We start with a nanobody that sits on its target, deazaflavin-dependent nitroreductase, mainly through CDR2 and CDR3. Every structure and binding effect we discuss is computed, and none has been measured.

Here is the target: MSSFNEDVIAEFRANEGRVGGPFDGVPLLLLTTTGRRSGLPRTLPLGTITDGDSFVIAASDSGADKPPLWLANLEADPRATIEVGTRTMSVRARIEASGPERDRLYAALVKAMPPFADYEAKTTRLISVVVLTETADAENA

And here is the starting binder: QLQLVESGGGLVQAGGSMRLSCAASRNIDGYIIGWHRQAPGKQRELVAKIGGKYTEDADSVKGRFTISRDNTKNTVYLQMNSLKVEDTAVYYCAAARPYLPWAYWGQGTQVTVSS

The predicted pose of the binder on its target:
């Protein structure tokens, strides 16, 4: 009936940001981006950590060989919305594709979610890290 | 490390059914399990995935393939019905932690659908 992500989103919203099964113990957010082609909102769940006041996510599409489509959406329009727990926030994305800041943030992701280390050891593709920072009082326009 | 072994492939006539099994070497509760296939000359494609109670199948097989799990055996199944010649491929079981690339792969099992 509903898609895998639709079911996860529904559980997230019904349970204050918690999802069971393989997601148990994974800190999650919902990311809503603007579809670069359609202009329509696109929402998906992602594992996250915090870095200072910002949220950090990895551009890995559950094992896809290619960068996820939401990364392209953020490249076209860095404004987004996230849901964390029961909170909804407007954010601006900063993409860290390579370099020392990407490496620092990826190491923090590995510390919080150790399976990221296994992926890095087995692939030659660098995973972009995206930093999401709340925009003050919606000053993104 | 997590090892995955596929079984159940073989030759089947078009319109027939077949069930593939993916046996895991240890508990898979923390994983998304996906069935992928690769036809000759084509790129590998995901056909179905399962994580806990959440499932999804690809549009190309929608309504014909069902992924399921036996919670007592660390085994994931792909039930394939109404098989078509274009379903002929090597079928692979793979595992990933949520939102990570597919890290563990089986060796594959051949499915051949004859007309």
């Amino acid at each position: 009936m509903s898609s895998f992500n639709e079911d996860v989103i529904a559980e997230f919203r019904a349970n204050e940001g918690r999802v069971g099964g393989p997601f148990d113990g994974v800190p999650l957010l919902l990311l809503t981006t603007t579809g670069r082609r359609s202009g329509l909102p696109r929402t998906l769940p992602l594992g996250t950590i915090t870095d200072g006041d910002s949220f950090v996510i990895a551009a890995s599409d559950s094992g896809a060989d290619k960068p996820p489509l939401w990364l392209a959406n953020l490249e076209a329009d860095p404004r987004a919305t996230i849901e964390v727990g029961t909170r909804t926030m407007s954010v601006r994305a900063r993409i860290e594709a390579s370099g020392p800041e990407r490496d620092r943030l990826y190491a923090a992701l590995v510390k919080a979610m150790p399976p990221f280390a296994d992926y890095e050891a087995k692939t030659t593709r660098l995973i972009s890290v995206v930093v999401l920072t709340e925009t003050a009082d919606a000053e993104n326009a | 490390q997590l090892q995955l072994v596929e079984s159940g492939g073989g030759l089947v006539q078009a319109g027939g059914s077949m069930r593939l099994s993916c046996a895991a070497s240890r508990n898979i509760d923390g994983y998304i399990i996906g069935w992928h296939r690769q036809a000759p000359g084509k790129q590998r494609e995901l056909v179905a995935k399962i994580g806990g109670k959440y499932t999804e199948d690809a549009d190309s097989v929608k309504g014909r393939f069902t992924i399921s799990r036996d919670n007592t055996k660390n085994t994931v199944y792909l039930q394939m019905n109404s098989l078509k010649v274009e379903d002929t491929a090597v079928y692979y079981c793979a595992a990933a932690r949520p939102y990570l690339p597919w890290a563990y792969w089986g060796q594959g099992t051949q499915v051949t659908v004859s007309s």

Numbering runs sequentially along each chain, with no antibody scheme. CDR2 faces the target's N-terminal helix. Binder Y54 lies against that helix and the loop after it, binder K49 and E56 rest on target F4, and binder K53 forms a salt bridge with target E11. From CDR1, I32 reaches target F4, P22 and F23. In CDR3, P98 and Y99 cover target P22, F23, L28 and P45, while binder R97, L100 and P101 meet a helical patch made of target P115, F116 and Y119. This design is our first baseline, and a variant takes over that role whenever it ranks higher.

The first step is Y104→N, at the end of CDR3, where the tyrosine only grazes target D118 and K122. Computationally, the binder carrying this swap binds comparably to the baseline, so we keep Y104. The asparagine makes no lasting contact, which suggests that the ring contributes little at this edge of the interface.

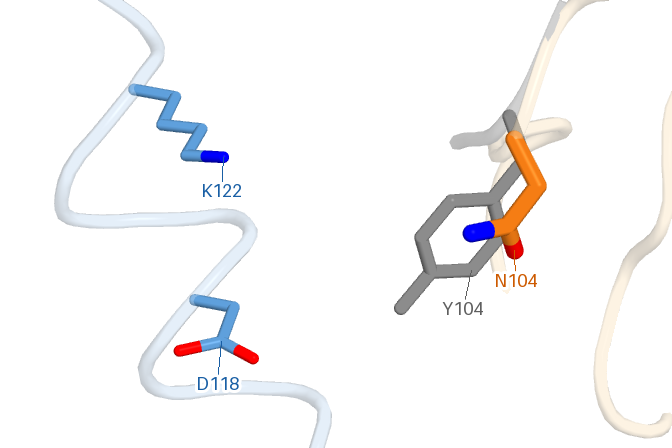
Binder Y104→N is shown beside target D118 and K122, with the old side chain in gray, the new one in orange and the target's residues in blue. In every panel, a dashed line is a polar contact in that particular model; the text goes by what most predictions agree on, which may be fewer bonds.

Next comes Y54→V, in CDR2. The tyrosine lies against target F4, D7, V8, V19 and F23, and hydrogen-bonds to target E11. Predicted binding worsens sharply, and the baseline stands. The variant cannot be placed on the target with confidence, so we have no new contacts to read. A short, branched valine probably cannot span the helix and loop as the ring does.

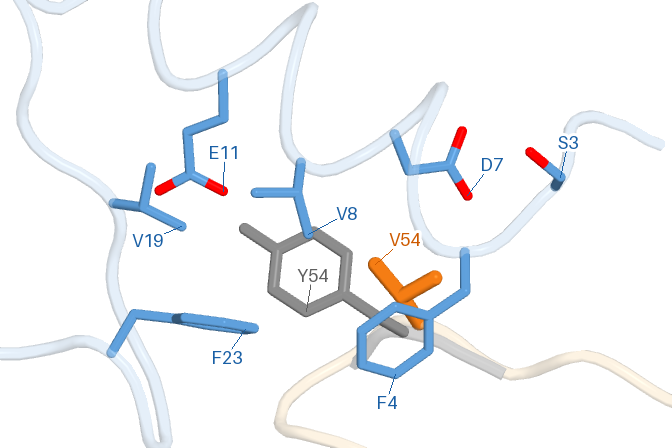
Binder Y54→V, with the variant laid onto the earlier design's pose, is shown among target S3, F4, D7, V8, E11, V19 and F23.

Now take two swaps together, G30→K + T55→M. The glycine, in CDR1, brushes target P22, and the threonine, in CDR2, brushes target S3 and F4. For this mutant, modelled binding is enhanced, and both swaps enter the baseline. The contacts remain faint, with the lysine just reaching target P22 and the methionine just reaching target F4. They don't explain the gain, and we cannot assign it to either swap.

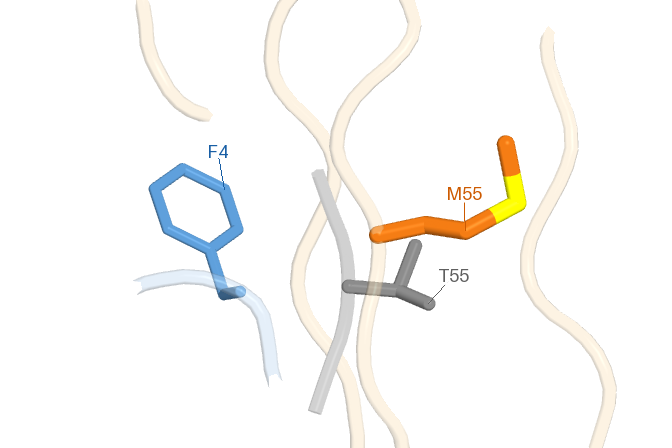
Binder T55→M is shown next to target F4.

Our next step is G51→F, at a CDR2 glycine in light contact with target F4 and P22. In the computation, this binder compares very unfavorably with the baseline, so G51 stays. No reliable pose emerges. One plausible reading is that there is too little room for a ring here, or that the loop needs a backbone shape that glycine adopts most easily.

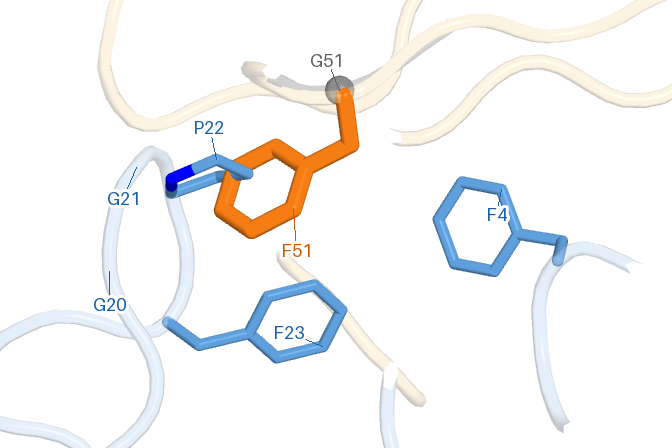
Binder G51→F, with the variant laid onto the earlier design's pose, is shown with target F4, G20, G21, P22 and F23.

Close by, we have K49→F, where the binder's lysine rests against target F4. Predicted binding falls steeply, and the swap is dropped. The phenylalanine still touches target F4, but the interface rearranges around it. Binder I32 loses target F4 and F23, and binder E56 loses target S3. Meanwhile binder Y99 picks up target F4, binder L100 picks up target M113, and binder R97 hydrogen-bonds to the backbone of target D24. A rigid ring may force a shift that the flexible lysine avoids, and the new contacts apparently do not compensate.

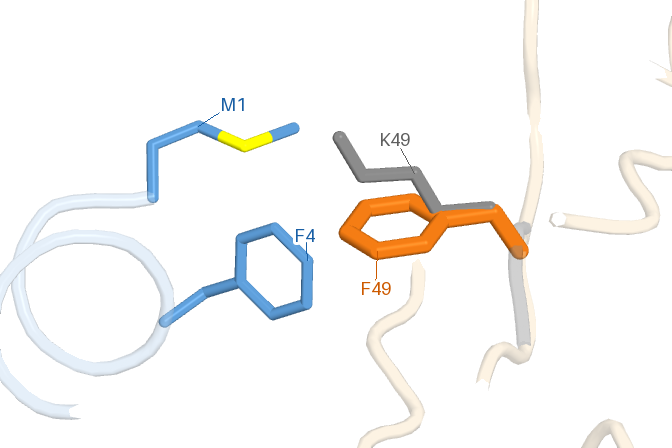
Binder K49→F, with the old binder laid onto the new pose, is shown beside target M1 and F4.

Let's move to CDR3 and Y99→F. This tyrosine sits on target F23 and on the strand residues L28, P45 and L46. The mutant's computed binding is greatly enhanced, and it becomes the baseline. The phenylalanine keeps those partners and adds target G47. It also makes a backbone hydrogen bond to target S60, seen in the starting design but absent just before this swap, while binder I32 loses its contact with target F23. The only chemical change is the removal of a hydroxyl. That group is costly to bury without a partner, so the plain ring probably settles better into this nonpolar pocket.

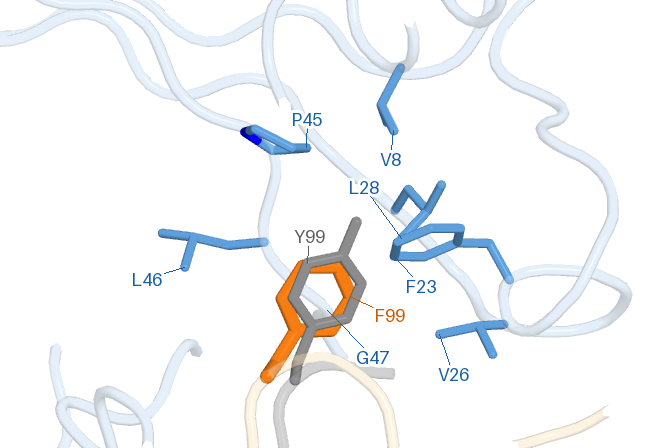
Binder Y99→F is shown among target V8, F23, V26, L28, P45, L46 and G47.

The next step spans both loops, with Y54→V + L100→V. In this baseline the tyrosine contacts target F4, D7, V8, E11, V19 and F23, and the leucine lies on target P115, F116 and Y119. Computationally, the binder carrying the pair binds less well than the baseline, and neither swap is kept. Binder V54 holds only target F4 and D7. Binder V100 retains target P115 and F116 and gains a backbone hydrogen bond to target S62. Elsewhere, the salt bridge from binder K53 to target E11 disappears, as does the contact of binder P101 with target S62. Given the earlier valine at position 54, lost packing there is the likelier cause, though this step alone cannot separate the two.

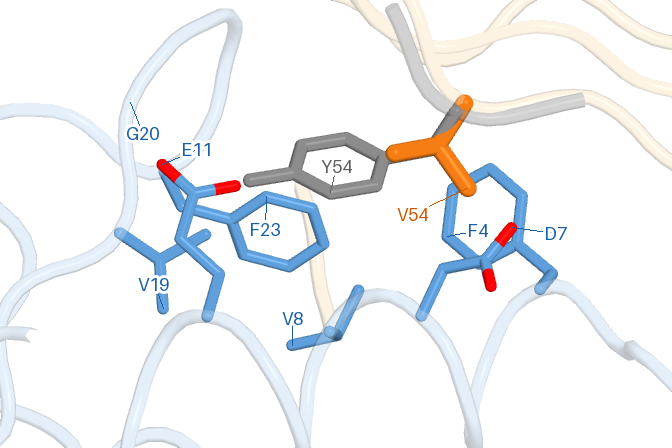
Binder Y54→V is shown with target F4, D7, V8, E11, V19, G20 and F23.

What about Y54→F? We begin from the same tyrosine, stretched between the target's first helix and its loop residues V19 and F23. Predicted binding improves, and F54 joins the baseline. The phenylalanine touches the same target residues, E11 included, so the contacts alone don't account for the gain. Perhaps the ring does the useful packing, while the hydroxyl costs more to remove from water than it earns back.

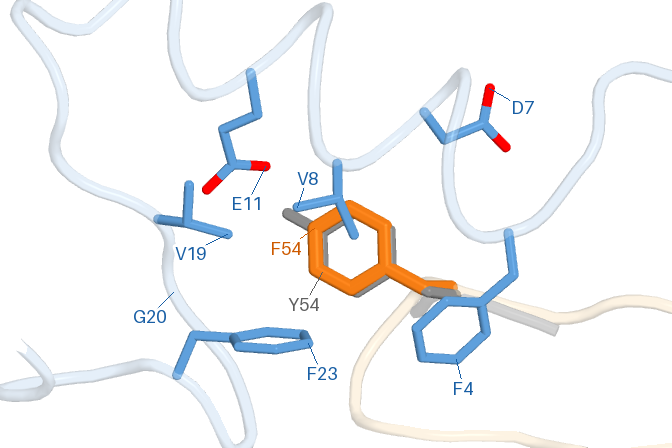
Binder Y54→F is shown against target F4, D7, V8, E11, V19, G20 and F23.

Further along CDR2 is D57→Y, at an aspartate with no persistent contact with the target. In this mutant, modelled binding is preserved, and the baseline is unchanged. The tyrosine finds no stable partner either, so the position presumably lies outside the working interface.

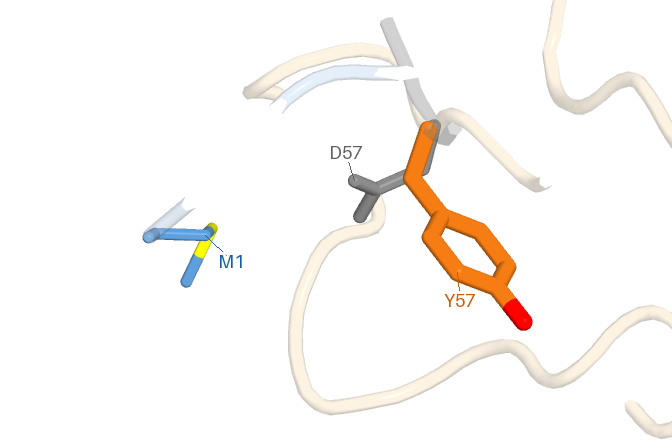
Binder D57→Y is shown with target M1.

We return to binder position 54 for F54→L. The ring covers target F4, D7, V8 and E11 on the helix, and target V19 and F23 on the loop. By computation, the leucine variant binds unfavorably compared with the baseline, so F54 remains. Leucine reaches only target F4 and V8, and the salt bridge between binder K53 and target E11 is lost again. Being hydrophobic seems insufficient here: the site appears to need the reach and flat face of an aromatic ring.

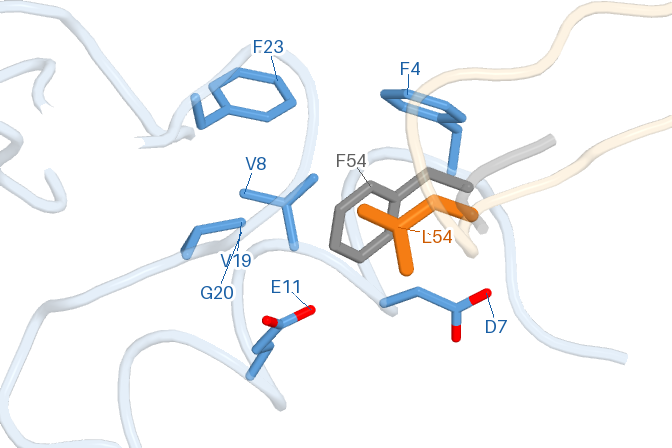
Binder F54→L is shown among target F4, D7, V8, E11, V19, G20 and F23.

Now we see L100→V by itself, replacing the CDR3 leucine that rests on target P115, F116 and Y119. Predicted binding holds, and the baseline keeps its leucine. Valine touches the same residues, and binder I32 gains a contact with target P22. A smaller side chain seems adequate here, which supports position 54 as the source of the loss in the double valine variant.

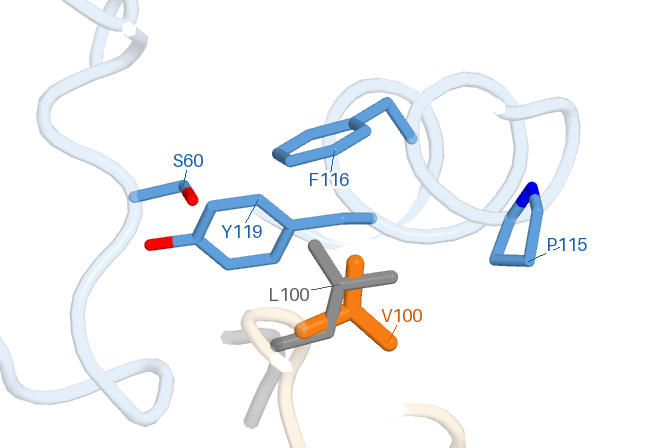
Binder L100→V is shown beside target S60, P115, F116 and Y119.

With L100→E, a charged side chain replaces that same leucine on the target's helical patch. The mutant's computed binding is preserved, and again the baseline stands. The glutamate lies against target M113 and P115, and its neighbors adjust. Binder P101 takes up target P115 and F116, and binder F99 gains target V26 but loses its backbone hydrogen bond to target S60. Binder R97 lets go of target P115, and binder E56 of target S3. The proline may be covering for the missing leucine, which would help explain the tolerance.

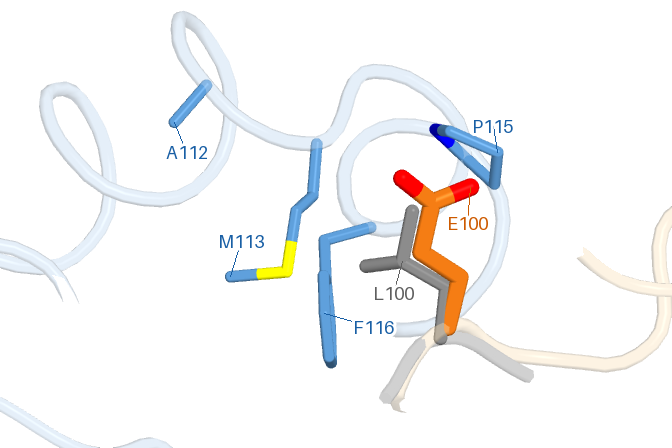
Binder L100→E, with the old binder laid onto the new pose, is shown with target A112, M113, P115 and F116.

Consider next K49→M + F99→V. The lysine leans on target F4, while the phenylalanine fills the pocket of target F23, L28, P45, L46 and G47 and has its backbone bond to target S60. Computationally, this binder compares unfavorably with the baseline, and both swaps are set aside. Methionine still meets target F4, but valine keeps only target L46 and G47 and lacks the hydrogen bond. Binder I32 regains target F23, and binder A103 makes a backbone hydrogen bond to target K122. An underfilled pocket is a reasonable explanation, although neither swap is tested alone.

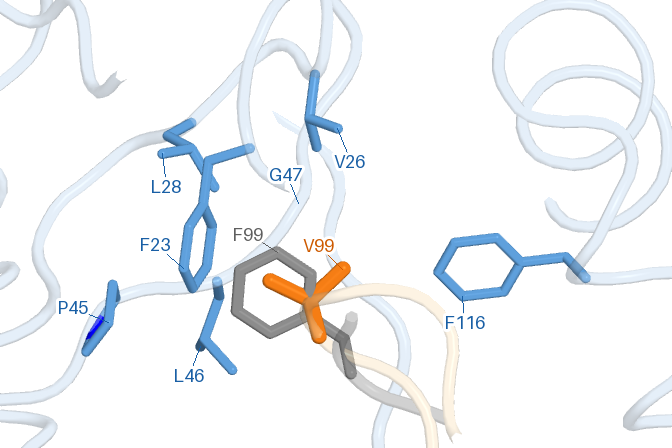
Binder F99→V is shown among target F23, V26, L28, P45, L46, G47 and F116.

Back in CDR2, we have I50→T + G51→P. The isoleucine skims target F4, and the glycine skims target F4 and P22. Predicted binding worsens greatly, so the baseline stays. The threonine has no settled contact, whereas the proline packs against target F4 and P22. Binder I32 gains target P22, but binder F54 loses target F23. Proline may distort the loop that presents F54, and threonine may weaken that loop's support. We can't separate these effects, though both variants that replace binder G51 fare very poorly.

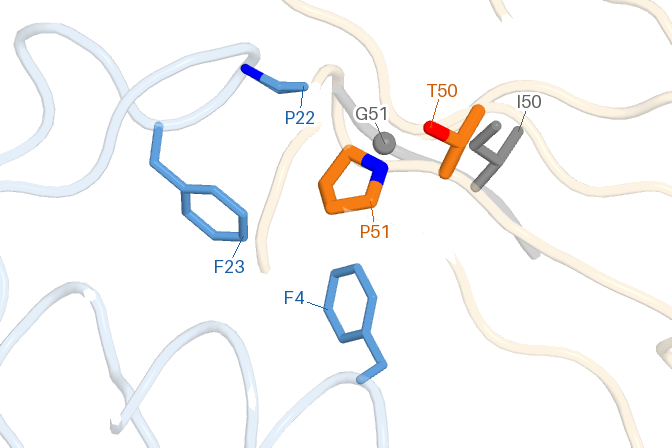
Binder I50→T + G51→P is shown beside target F4, P22 and F23.

Then comes K30→N + L100→E. The CDR1 lysine only brushes target P22, and the leucine sits on target P115, F116 and Y119. For this mutant, modelled binding is preserved, and neither swap is carried forward. The asparagine brushes target P22 too, and the glutamate meets target M113 and P115, with the same rearrangement we saw for L100→E alone. Binder position 30 therefore seems not to need lysine in particular.

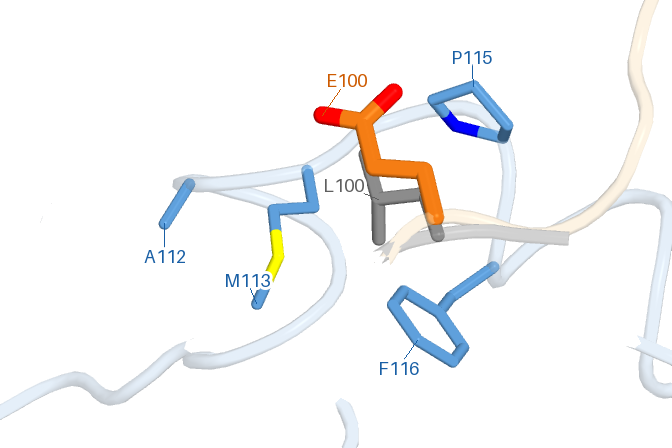
Binder L100→E, with the old binder laid onto the new pose, is shown near target A112, M113, P115 and F116.

The best design of the series is thus the one carrying G30→K + Y54→F + T55→M + Y99→F. Its predicted binding is far better than that of the start, and its interface is modelled with confidence.

Here is its sequence: QLQLVESGGGLVQAGGSMRLSCAASRNIDKYIIGWHRQAPGKQRELVAKIGGKFMEDADSVKGRFTISRDNTKNTVYLQMNSLKVEDTAVYYCAAARPFLPWAYWGQGTQVTVSS

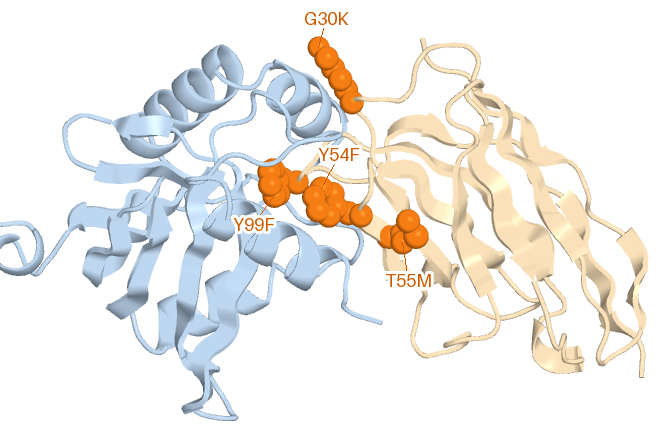
The whole final complex is shown with the target in pale blue, the binder in pale orange and the side chains that differ from the start as orange spheres.

So what does this target want from a binder? The predictions favor two aromatic anchors. One, at binder position 54, spans the target's first helix and the following loop. The other, at binder position 99, fills the pocket around target F23, L28 and P45. Phenylalanine ranks above tyrosine at both, with the larger gain at 99. Around these anchors, the favored design keeps binder K53 paired with target E11, binder I32, K49 and E56 against target F4, and the CDR3 prolines on the target's surface. It also carries K30 and M55, whose predicted benefit is seen only as a pair.

There is latitude at binder position 100, where leucine, valine and glutamate rank alike, and the swaps tried at 57 and 104 make little difference. What the predictions disfavor is a smaller aliphatic side chain at 54, and probably at 99, a phenylalanine at 49, and a bulky or rigid replacement for the glycine at 51, with the caveat that proline is seen there only alongside a second swap.